# Swapping residues in a nanobody against a helix-turn-helix protein

The target is a helix-turn-helix domain-containing protein from an unclassified Thermosynechococcus, and the sequence may be just one domain of it.

Target sequence: MARPLVLTITESSEELQRRLQHETNARQQERLQMLYWLKQGLVHSCPQIAQLLHCNESSITRWLNAYRQGGLQQLLAVKTPPEPHPPNSDGTVAGTPTRPQRV

The binder is a 121-residue nanobody, numbered sequentially like the target rather than by an antibody scheme.

Starting sequence: QVQLQESGGGLVQPGGSLRLSCAASGRTFSTYDSSWFRQAPGKEREFVATALRSGGSTFYADSVQGRFTVSRDNAKNTVYLQMNSLKPEDTAVYYCAIIRLSRYFPPTVYWGQGTQVTVSS

This is the structural model for those sequences.
Amino acid sequence: MARPLVLTITESSEELQRRLQHETNARQQERLQMLYWLKQGLVHSCPQIAQLLHCNESSITRWLNAYRQGGLQQLLAVKTPPEPHPPNSDGTVAGTPTRPQRV
Amino acid sequence: QVQLQESGGGLVQPGGSLRLSCAASGRTFSTYDSSWFRQAPGKEREFVATALRSGGSTFYADSVQGRFTVSRDNAKNTVYLQMNSLKPEDTAVYYCAIIRLSRYFPPTVYWGQGTQVTVSS
């Protein structure tokens, strides 16, 4: 049986919120968003997080393992294939929802 | 504002069943995910089950998987928790919550007042 997700998050909710507000990289925002929801007690399993972020469950597992091993620094260093940032996008990285399941 | 009202709690023998209901006021229920939590005396509140909005997936704590079923009826603004094969360890106050998560905005959470479930012989 799958075990409950257990993760000790050392950053405060306020620090995670501040980082989210200032992060412009969409991939890093997803990782910070995962931690913020976990810190607030609002999500409880890898499949749940994967569905909310529209990511593979294996990505969520990999991110959680990185955080367990080296904290926020290691989580944010997890590599994905580079994606080009839009060169003239004004504010769309943080403020434009593109996924069909978002409220 | 959204208000939540739980019902259906009570005293039941081990192996029995109860069905909890949580009726939401307000017009935006369908834009929220629904969750059940529980808190036993002297313990921290723990997650029980989630039903995501708009016919979305359900998720369960390991301790209740296979025994509890969460469902929603958006037309009635109601979320349900069917609890079967109840054990004394399920004794707790059960709380309904509706939650809206967004990568762009702080979470919005509304809580019910709770309903007591007691499983005792």
């Amino acid at each position: 049986m799958a075990r409950p997700l257990v993760l000790t998050i050392t950053e405060s909710s306020e620090e995670l919120q501040r980082r989210l507000q200032h992060e412009t990289n969409a991939r890093q925002q997803e990782r910070l968003q995962m931690l913020y929801w976990l810190k607030q007690g609002l999500v409880h399993s890898c499949p749940q997080i994967a569905q909310l972020l529209h990511c593979n469950e294996s990505s969520i597992t990999r991110w959680l393992n990185a955080y367990r091993q080296g904290g926020l620094q290691q989580l944010l260093a997890v590599k994905t294939p580079p994606e080009p940032h839009p060169p003239n996008s004004d504010g769309t990285v943080a403020g434009t929802p593109t996924r069909p399941q978002r409220v | 504002q959204v208000q939540l009202q739980e019902s259906g709690g009570g005293l039941v023998q081990p192996g029995g069943s109860l069905r909890l209901s949580c009726a939401a006021s307000g017009r935006t229920f369908s834009t929220y995910d629904s969750s059940w939590f529980r808190q036993a005396p002297g313990k921290e509140r723990e997650f029980v089950a989630t039903a995501l909005r708009s016919g979305g997936s359900t998720f369960y704590a390991d301790s209740v998987q296979g025994r509890f079923t969460v469902s929603r009826d958006n037309a009635k603004n109601t979320v349900y928790l069917q609890m079967n094969s109840l054990k004394p360890e399920d004794t707790a106050v059960y709380y309904c919550a509706i939650i809206r998560l967004s990568r762009y905005f702080p979470p919005t959470v509304y809580w019910g007042q709770g309903t007591q479930v007691t499983v005792s012989s």

The site spans helices and loops. At the start, the binder's CDR3 covers a hydrophobic patch formed by target Y36, W37 and L42, and also reaches target E30. CDR2 lies against target P47, Q48 and Q51, while the framework meets target H44 and the target's N-terminus.

Nothing here is measured in a lab: every structure and every effect is a computed prediction. In each round, a script makes one swap in the parent sequence, meaning the best binder so far.

## Round 1: G56→N

G56→N in CDR2 is predicted to be neutral. Neither glycine nor asparagine keeps up a contact with the target, so the added amide has no apparent partner. The parent sequence retains G56.

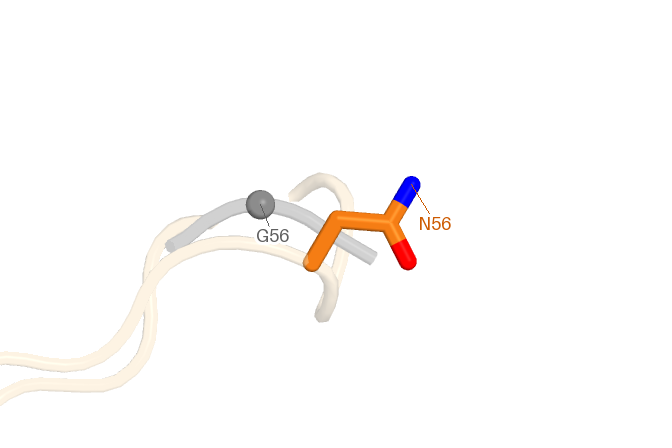
G56→N, with the old binder overlaid on the new pose and no target residue near enough to draw; close-ups show old side chains in gray, new ones in orange and target residues in blue. The close-ups each come from a single predicted structure, whose polar contacts are dashed; the text counts only contacts that most of the models share.

## Round 2: S57→Y

S57→Y, also in CDR2, is predicted to be tolerated, with no real change. Serine hydrogen-bonds to target Q51, whereas tyrosine rests against it. The polar bond and the ring contact seem to be worth about the same, and S57 stays.

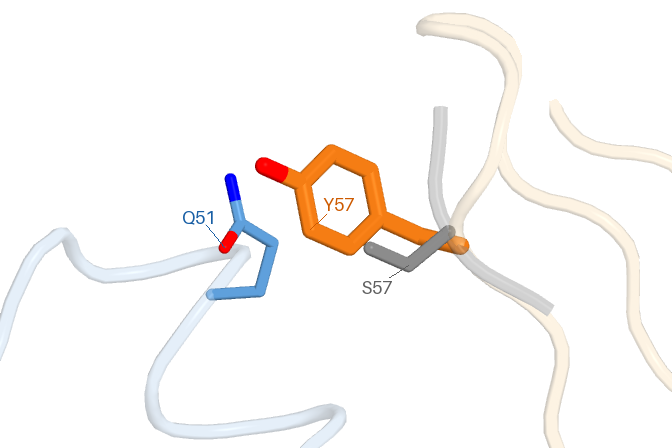
S57→Y beside target Q51.

## Round 3: T31→S

The CDR1 swap T31→S makes no predicted difference. It removes a methyl group from a position that has no lasting target contact before or after. The parent sequence is unchanged.

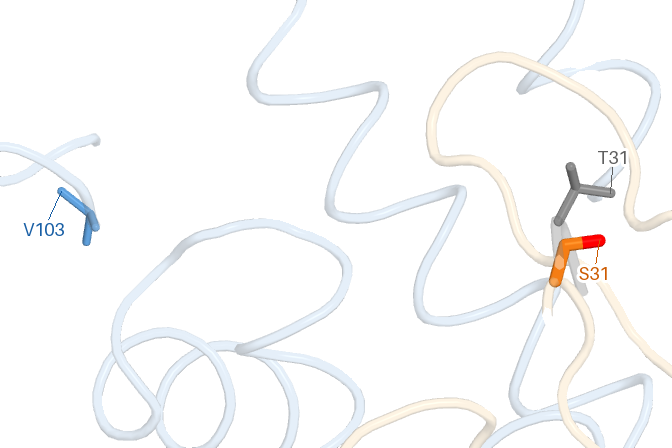
T31→S with target V103.

## Round 4: L101→A

L101→A in CDR3 is a predicted loss. Leucine sits against target W37 and L42, while the alanine variant cannot be placed on the target with confidence. A lone methyl group probably covers too little of this hydrophobic patch, and the swap is dropped.

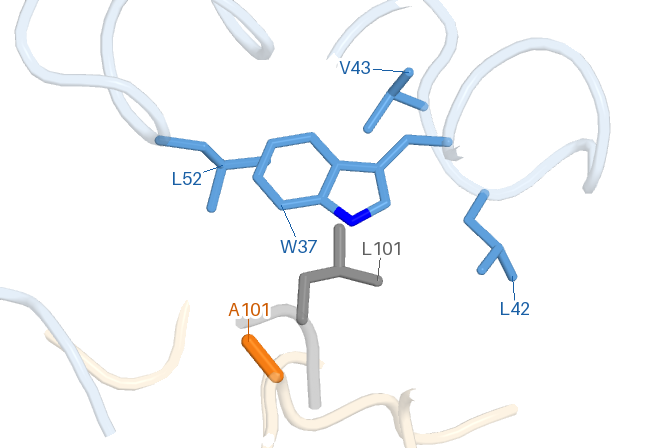
L101→A overlaid on the earlier pose, with target W37, L42, V43 and L52.

## Round 5: L101→Y

L101→Y gives a large predicted gain. Tyrosine keeps leucine's contacts with target W37 and L42, extends to target V43 and L52, and hydrogen-bonds to the backbone of target L42. A broad ring with a polar tip suits a hydrophobic surface that also offers a backbone partner.

The pose shifts, and more of CDR3 engages. The backbones of binder S102 and F105 now hydrogen-bond to target Q33, and binder Y104 meets target Q29, so some of the benefit may come from seating the whole loop. Y101 enters the parent sequence.

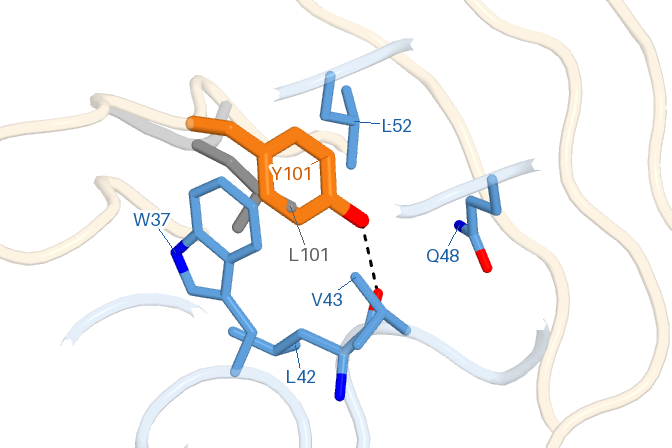
L101→Y among target W37, L42, V43, Q48 and L52.

## Round 6: R103→P

R103→P in CDR3 is predicted to be damaging. Arginine lies against target E30, while proline gives up that contact and forms a backbone hydrogen bond to target Q33. The new bond apparently does not replace a long, positive side chain beside an acidic residue. R103 remains.

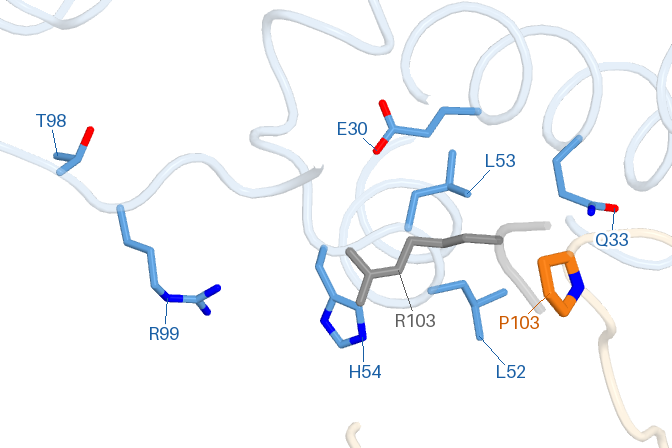
R103→P with target E30, Q33, L52, L53 and H54.

## Round 7: S102→T

A large predicted loss follows S102→T in CDR3. The serine backbone hydrogen-bonds to target Q33, but threonine only grazes target Q33 and W37. Its branched side chain may disfavor the local loop shape that makes the bond possible. The parent sequence keeps serine.

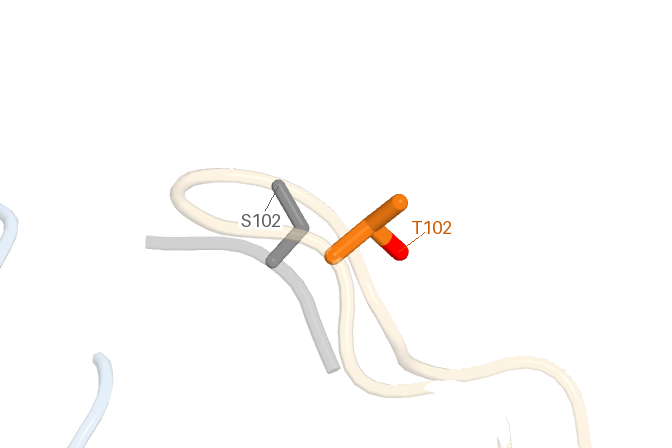
S102→T, with no target residue close enough to draw.

## Round 8: P107→S

P107→S in CDR3 is predicted to be strongly damaging. Proline nestles against target Y36, W37 and L42, and serine trades all of this for a hydrogen bond to target W37. The pose moves, and the binder F105 backbone loses its bond to target Q33. Proline likely supplies both nonpolar surface and loop rigidity, and it is retained.

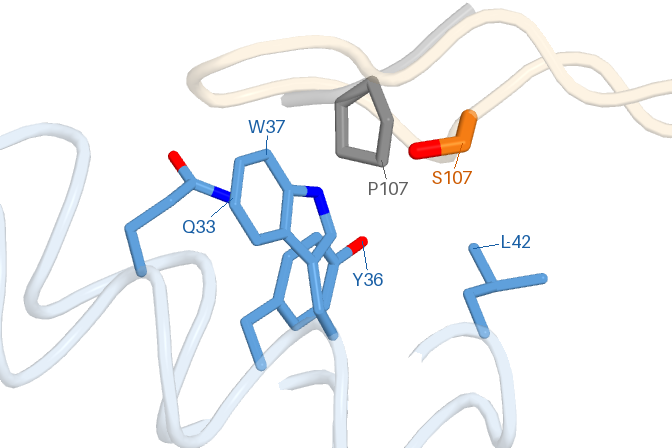
P107→S with target Q33, Y36, W37 and L42.

## Round 9: Y104→F

Y104→F in CDR3 brings a predicted loss. Phenylalanine lies against target Q29 just as tyrosine does, yet the pose shifts and the bond from the binder F105 backbone to target Q33 disappears. The hydroxyl has no identified bonding partner, so the contacts leave its role unclear. Y104 stays.

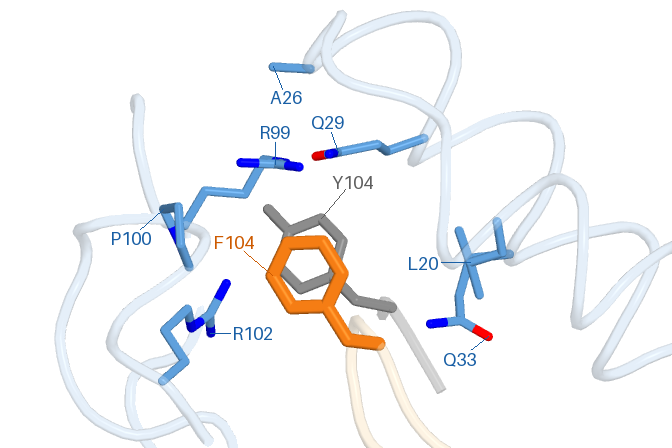
Y104→F near target L20, A26, Q29 and Q33.

## Round 10: Y104→E

Y104→E is also predicted to be damaging. The contact with target Q29 goes, and in the altered pose glutamate merely brushes target Q33. It lacks tyrosine's flat ring, and its negative charge may be unwelcome near target E30. The swap is not kept.

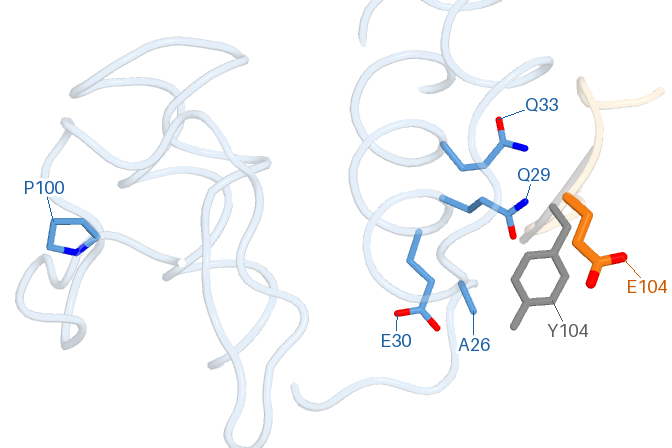
Y104→E near target A26, Q29, E30 and Q33.

## Round 11: P106→N

For P106→N in CDR3, the result is a predicted loss. Proline rests on target Y36, whereas asparagine hydrogen-bonds to target Q17 and Y36. The binder repositions, however: its S102 and F105 lose their backbone bonds to target Q33, and its Y104 leaves target Q29. Proline's stiffness probably does more for the loop than the new bonds can, so P106 is preserved.

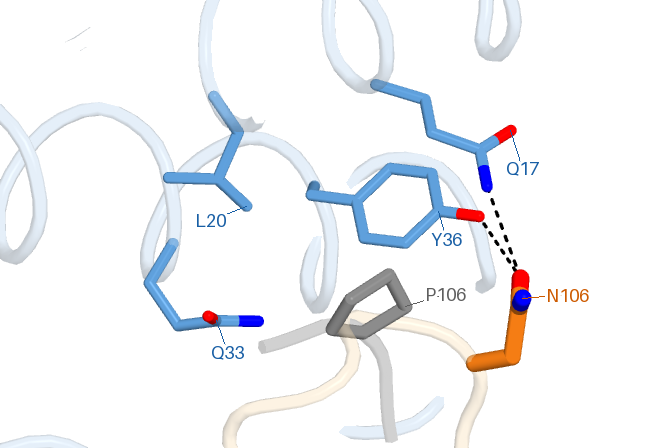
P106→N with target Q17, L20, Q33 and Y36.

## Round 12: F59→Y

F59→Y in CDR2 produces a large predicted loss. Both rings sit against target P47 and Q48, and tyrosine even adds a hydrogen bond to target Q51. These contacts do not account for the result, which shows that an extra modelled bond need not improve a design. F59 remains.

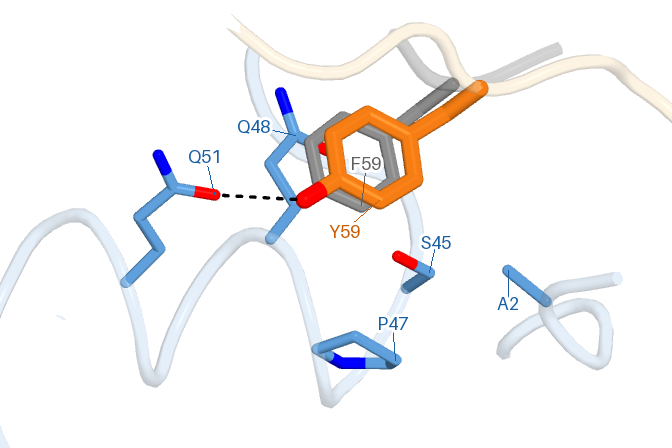
F59→Y with target A2, S45, P47, Q48 and Q51.

## Round 13: Y101→V

Y101→V is predicted to be strongly damaging. Valine still touches target W37, L42 and L52, but lacks tyrosine's contact with target V43 and its bond to the target L42 backbone.

The pose changes too. Binder L52 and S57 let go of target Q51, binder F59 leaves target P47 and picks up target A2 and S45, and binder R103 bonds to the backbone of target L53. Valine seems too short to hold the earlier arrangement, and Y101 stays.

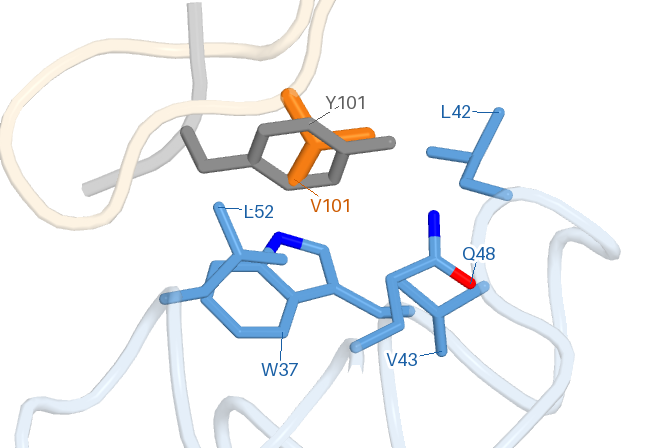
Y101→V among target W37, L42, V43, Q48 and L52.

## Round 14: R103→L

R103→L is a predicted loss. Leucine settles against target Q33 instead of E30, the pose shifts, and binder F105 loses its backbone bond to target Q33. Like proline, leucine is uncharged and abandons target E30, suggesting that arginine's reach or charge matters. The parent sequence holds on to R103.

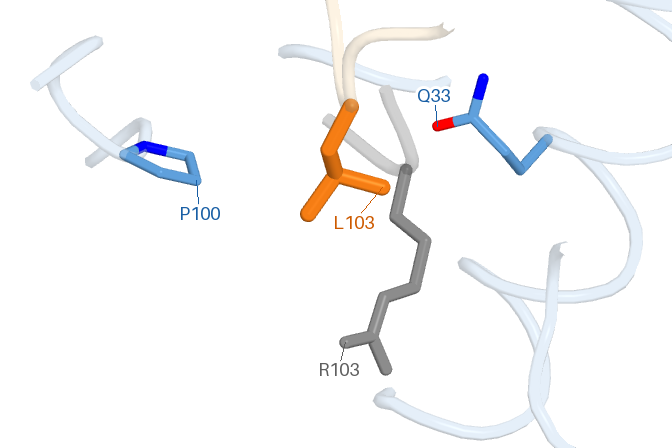
R103→L, with the old binder overlaid on the new pose, near target Q33 and P100.

## Round 15: F105→Y

F105→Y in CDR3 is predicted to be advantageous. Both residues hydrogen-bond to target Q33 through the backbone, and the added hydroxyl finds no evident target partner. The pose adjusts, but the contacts do not reveal why the result improves. Y105 joins Y101 in the parent sequence.

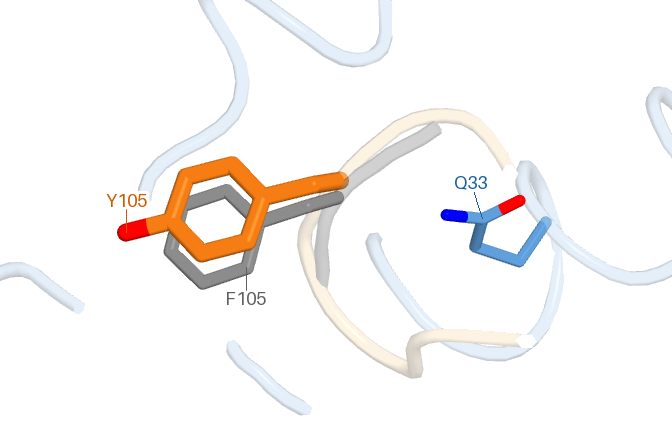
F105→Y beside target Q33.

## Round 16: S102→T

With Y105 in place, S102→T again gives a large predicted loss. Serine's backbone bond to target Q33 is once more reduced to glancing contact with target Q33 and W37. As the pose moves, binder Y104 gains a backbone bond to target Q33, but binder F37 parts from target H44 and binder R103 loses a salt bridge with target E30. The repeat suggests a poor fit for the extra methyl group, and S102 is kept.

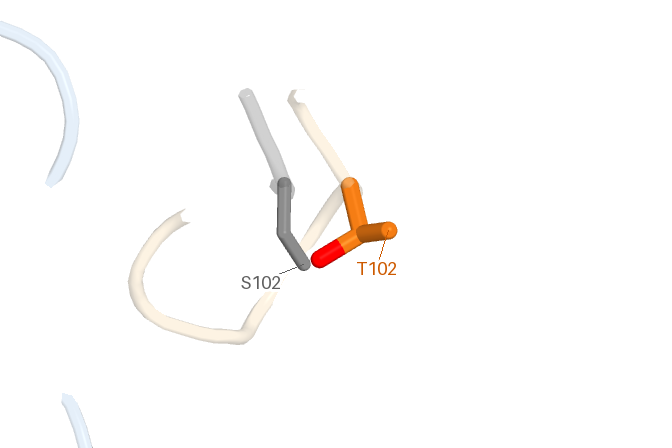
S102→T in the Y105 binder, with no target residue within drawing range.

## Round 17: Y101→L

Restoring the starting residue with Y101→L is predicted to be strongly damaging. Leucine touches target W37, L42 and L52, but misses target V43 and cannot make tyrosine's bond to the target L42 backbone. In the shifted pose, binder S102 and Y105 lose their bonds to target Q33, and binder Y104 loses target Q29. This largely reverses round 5 and supports tyrosine as the loop's anchor, so Y101 remains.

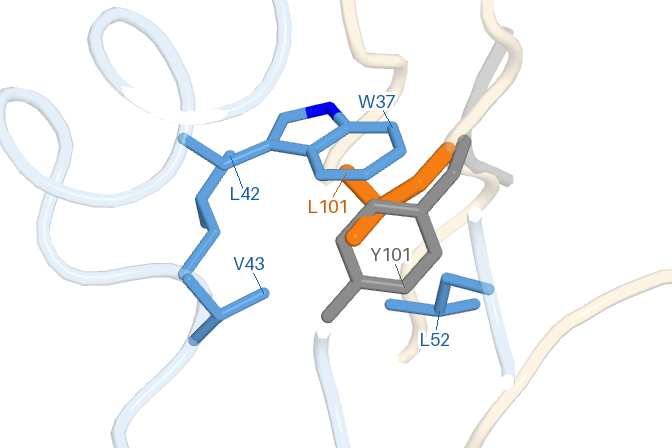
Y101→L, with the old binder overlaid on the new pose, among target W37, L42, V43 and L52.

## Round 18: T108→N

T108→N in CDR3 leads to a predicted loss. Neither residue has a persistent target contact, but the pose changes and binder I99 comes away from target L42. The effect is presumably indirect, perhaps through the shape of the loop. T108 stays.

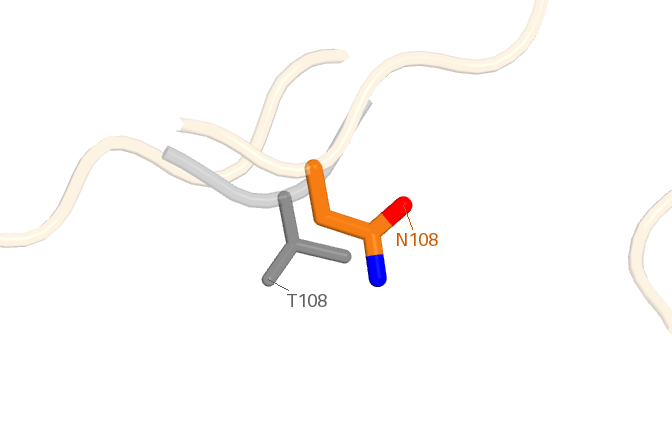
T108→N, with no target residue near enough to show.

## Round 19: Y104→G

Y104→G carries a large predicted loss. Glycine bonds to target Q33 through its backbone but has no side chain to lay against target Q29. The binder shifts, its I99 leaves target L42, and its S102 and Y105 lose their bonds to target Q33. Removing the side chain may loosen the whole loop, and the swap is discarded.

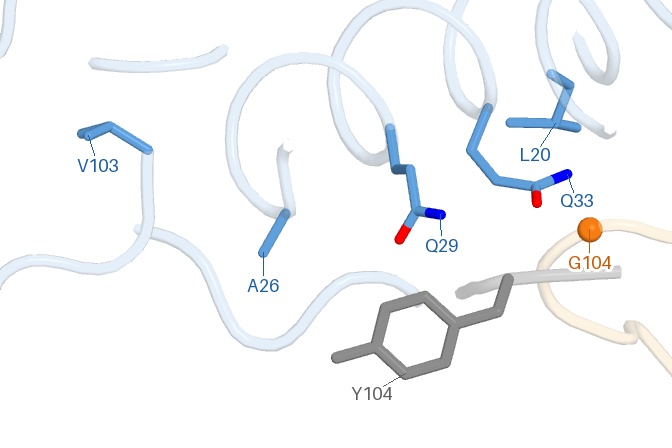
Y104→G near target L20, A26, Q29 and Q33.

## The resulting design

The best design overall is the round 15 sequence, which carries L101→Y and F105→Y. It represents a large predicted gain over the start, although its modelled interface is only moderately confident.

Final sequence: QVQLQESGGGLVQPGGSLRLSCAASGRTFSTYDSSWFRQAPGKEREFVATALRSGGSTFYADSVQGRFTVSRDNAKNTVYLQMNSLKPEDTAVYYCAIIRYSRYYPPTVYWGQGTQVTVSS

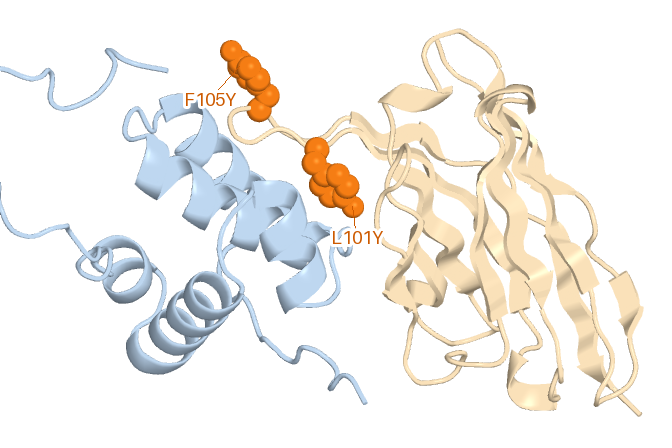
The whole final complex, with the target in pale blue, the binder in pale orange and the side chains changed from the start as orange spheres.

## What this target wants from a binder

The predictions favor a CDR3 that covers the hydrophobic patch around target W37 and L42. Tyrosine at binder position 101 is central, combining a wide ring with a hydrogen bond to the target L42 backbone, and the smaller aliphatic residues all fare worse. Binder I99, P107 and V109 add nonpolar cover, though only P107 is tested.

The rest of the loop appears to need a shape that presents its backbone to target Q33. That favors a small serine at binder position 102, tyrosine at 105, prolines at 106 and 107, and threonine at 108. Binder position 103 prefers arginine beside target E30, and 104 prefers tyrosine against target Q29.

Outside CDR3, phenylalanine is favored over tyrosine at binder position 59, against target P47 and Q48. Binder F37 and F47 meet target H44, and binder L52 meets target Q51, but these are untested. Binder positions 31, 56 and 57 each accept the one alternative tried.

The predictions argue against shrinking Y101, branching S102, stripping the charge from R103, replacing Y104 or trading the prolines for polar residues. They also give no general rule for adding a hydroxyl to phenylalanine, which helps at binder position 105 and hurts at 59. A new hydrogen bond is best judged by what happens to the rest of the modelled interface.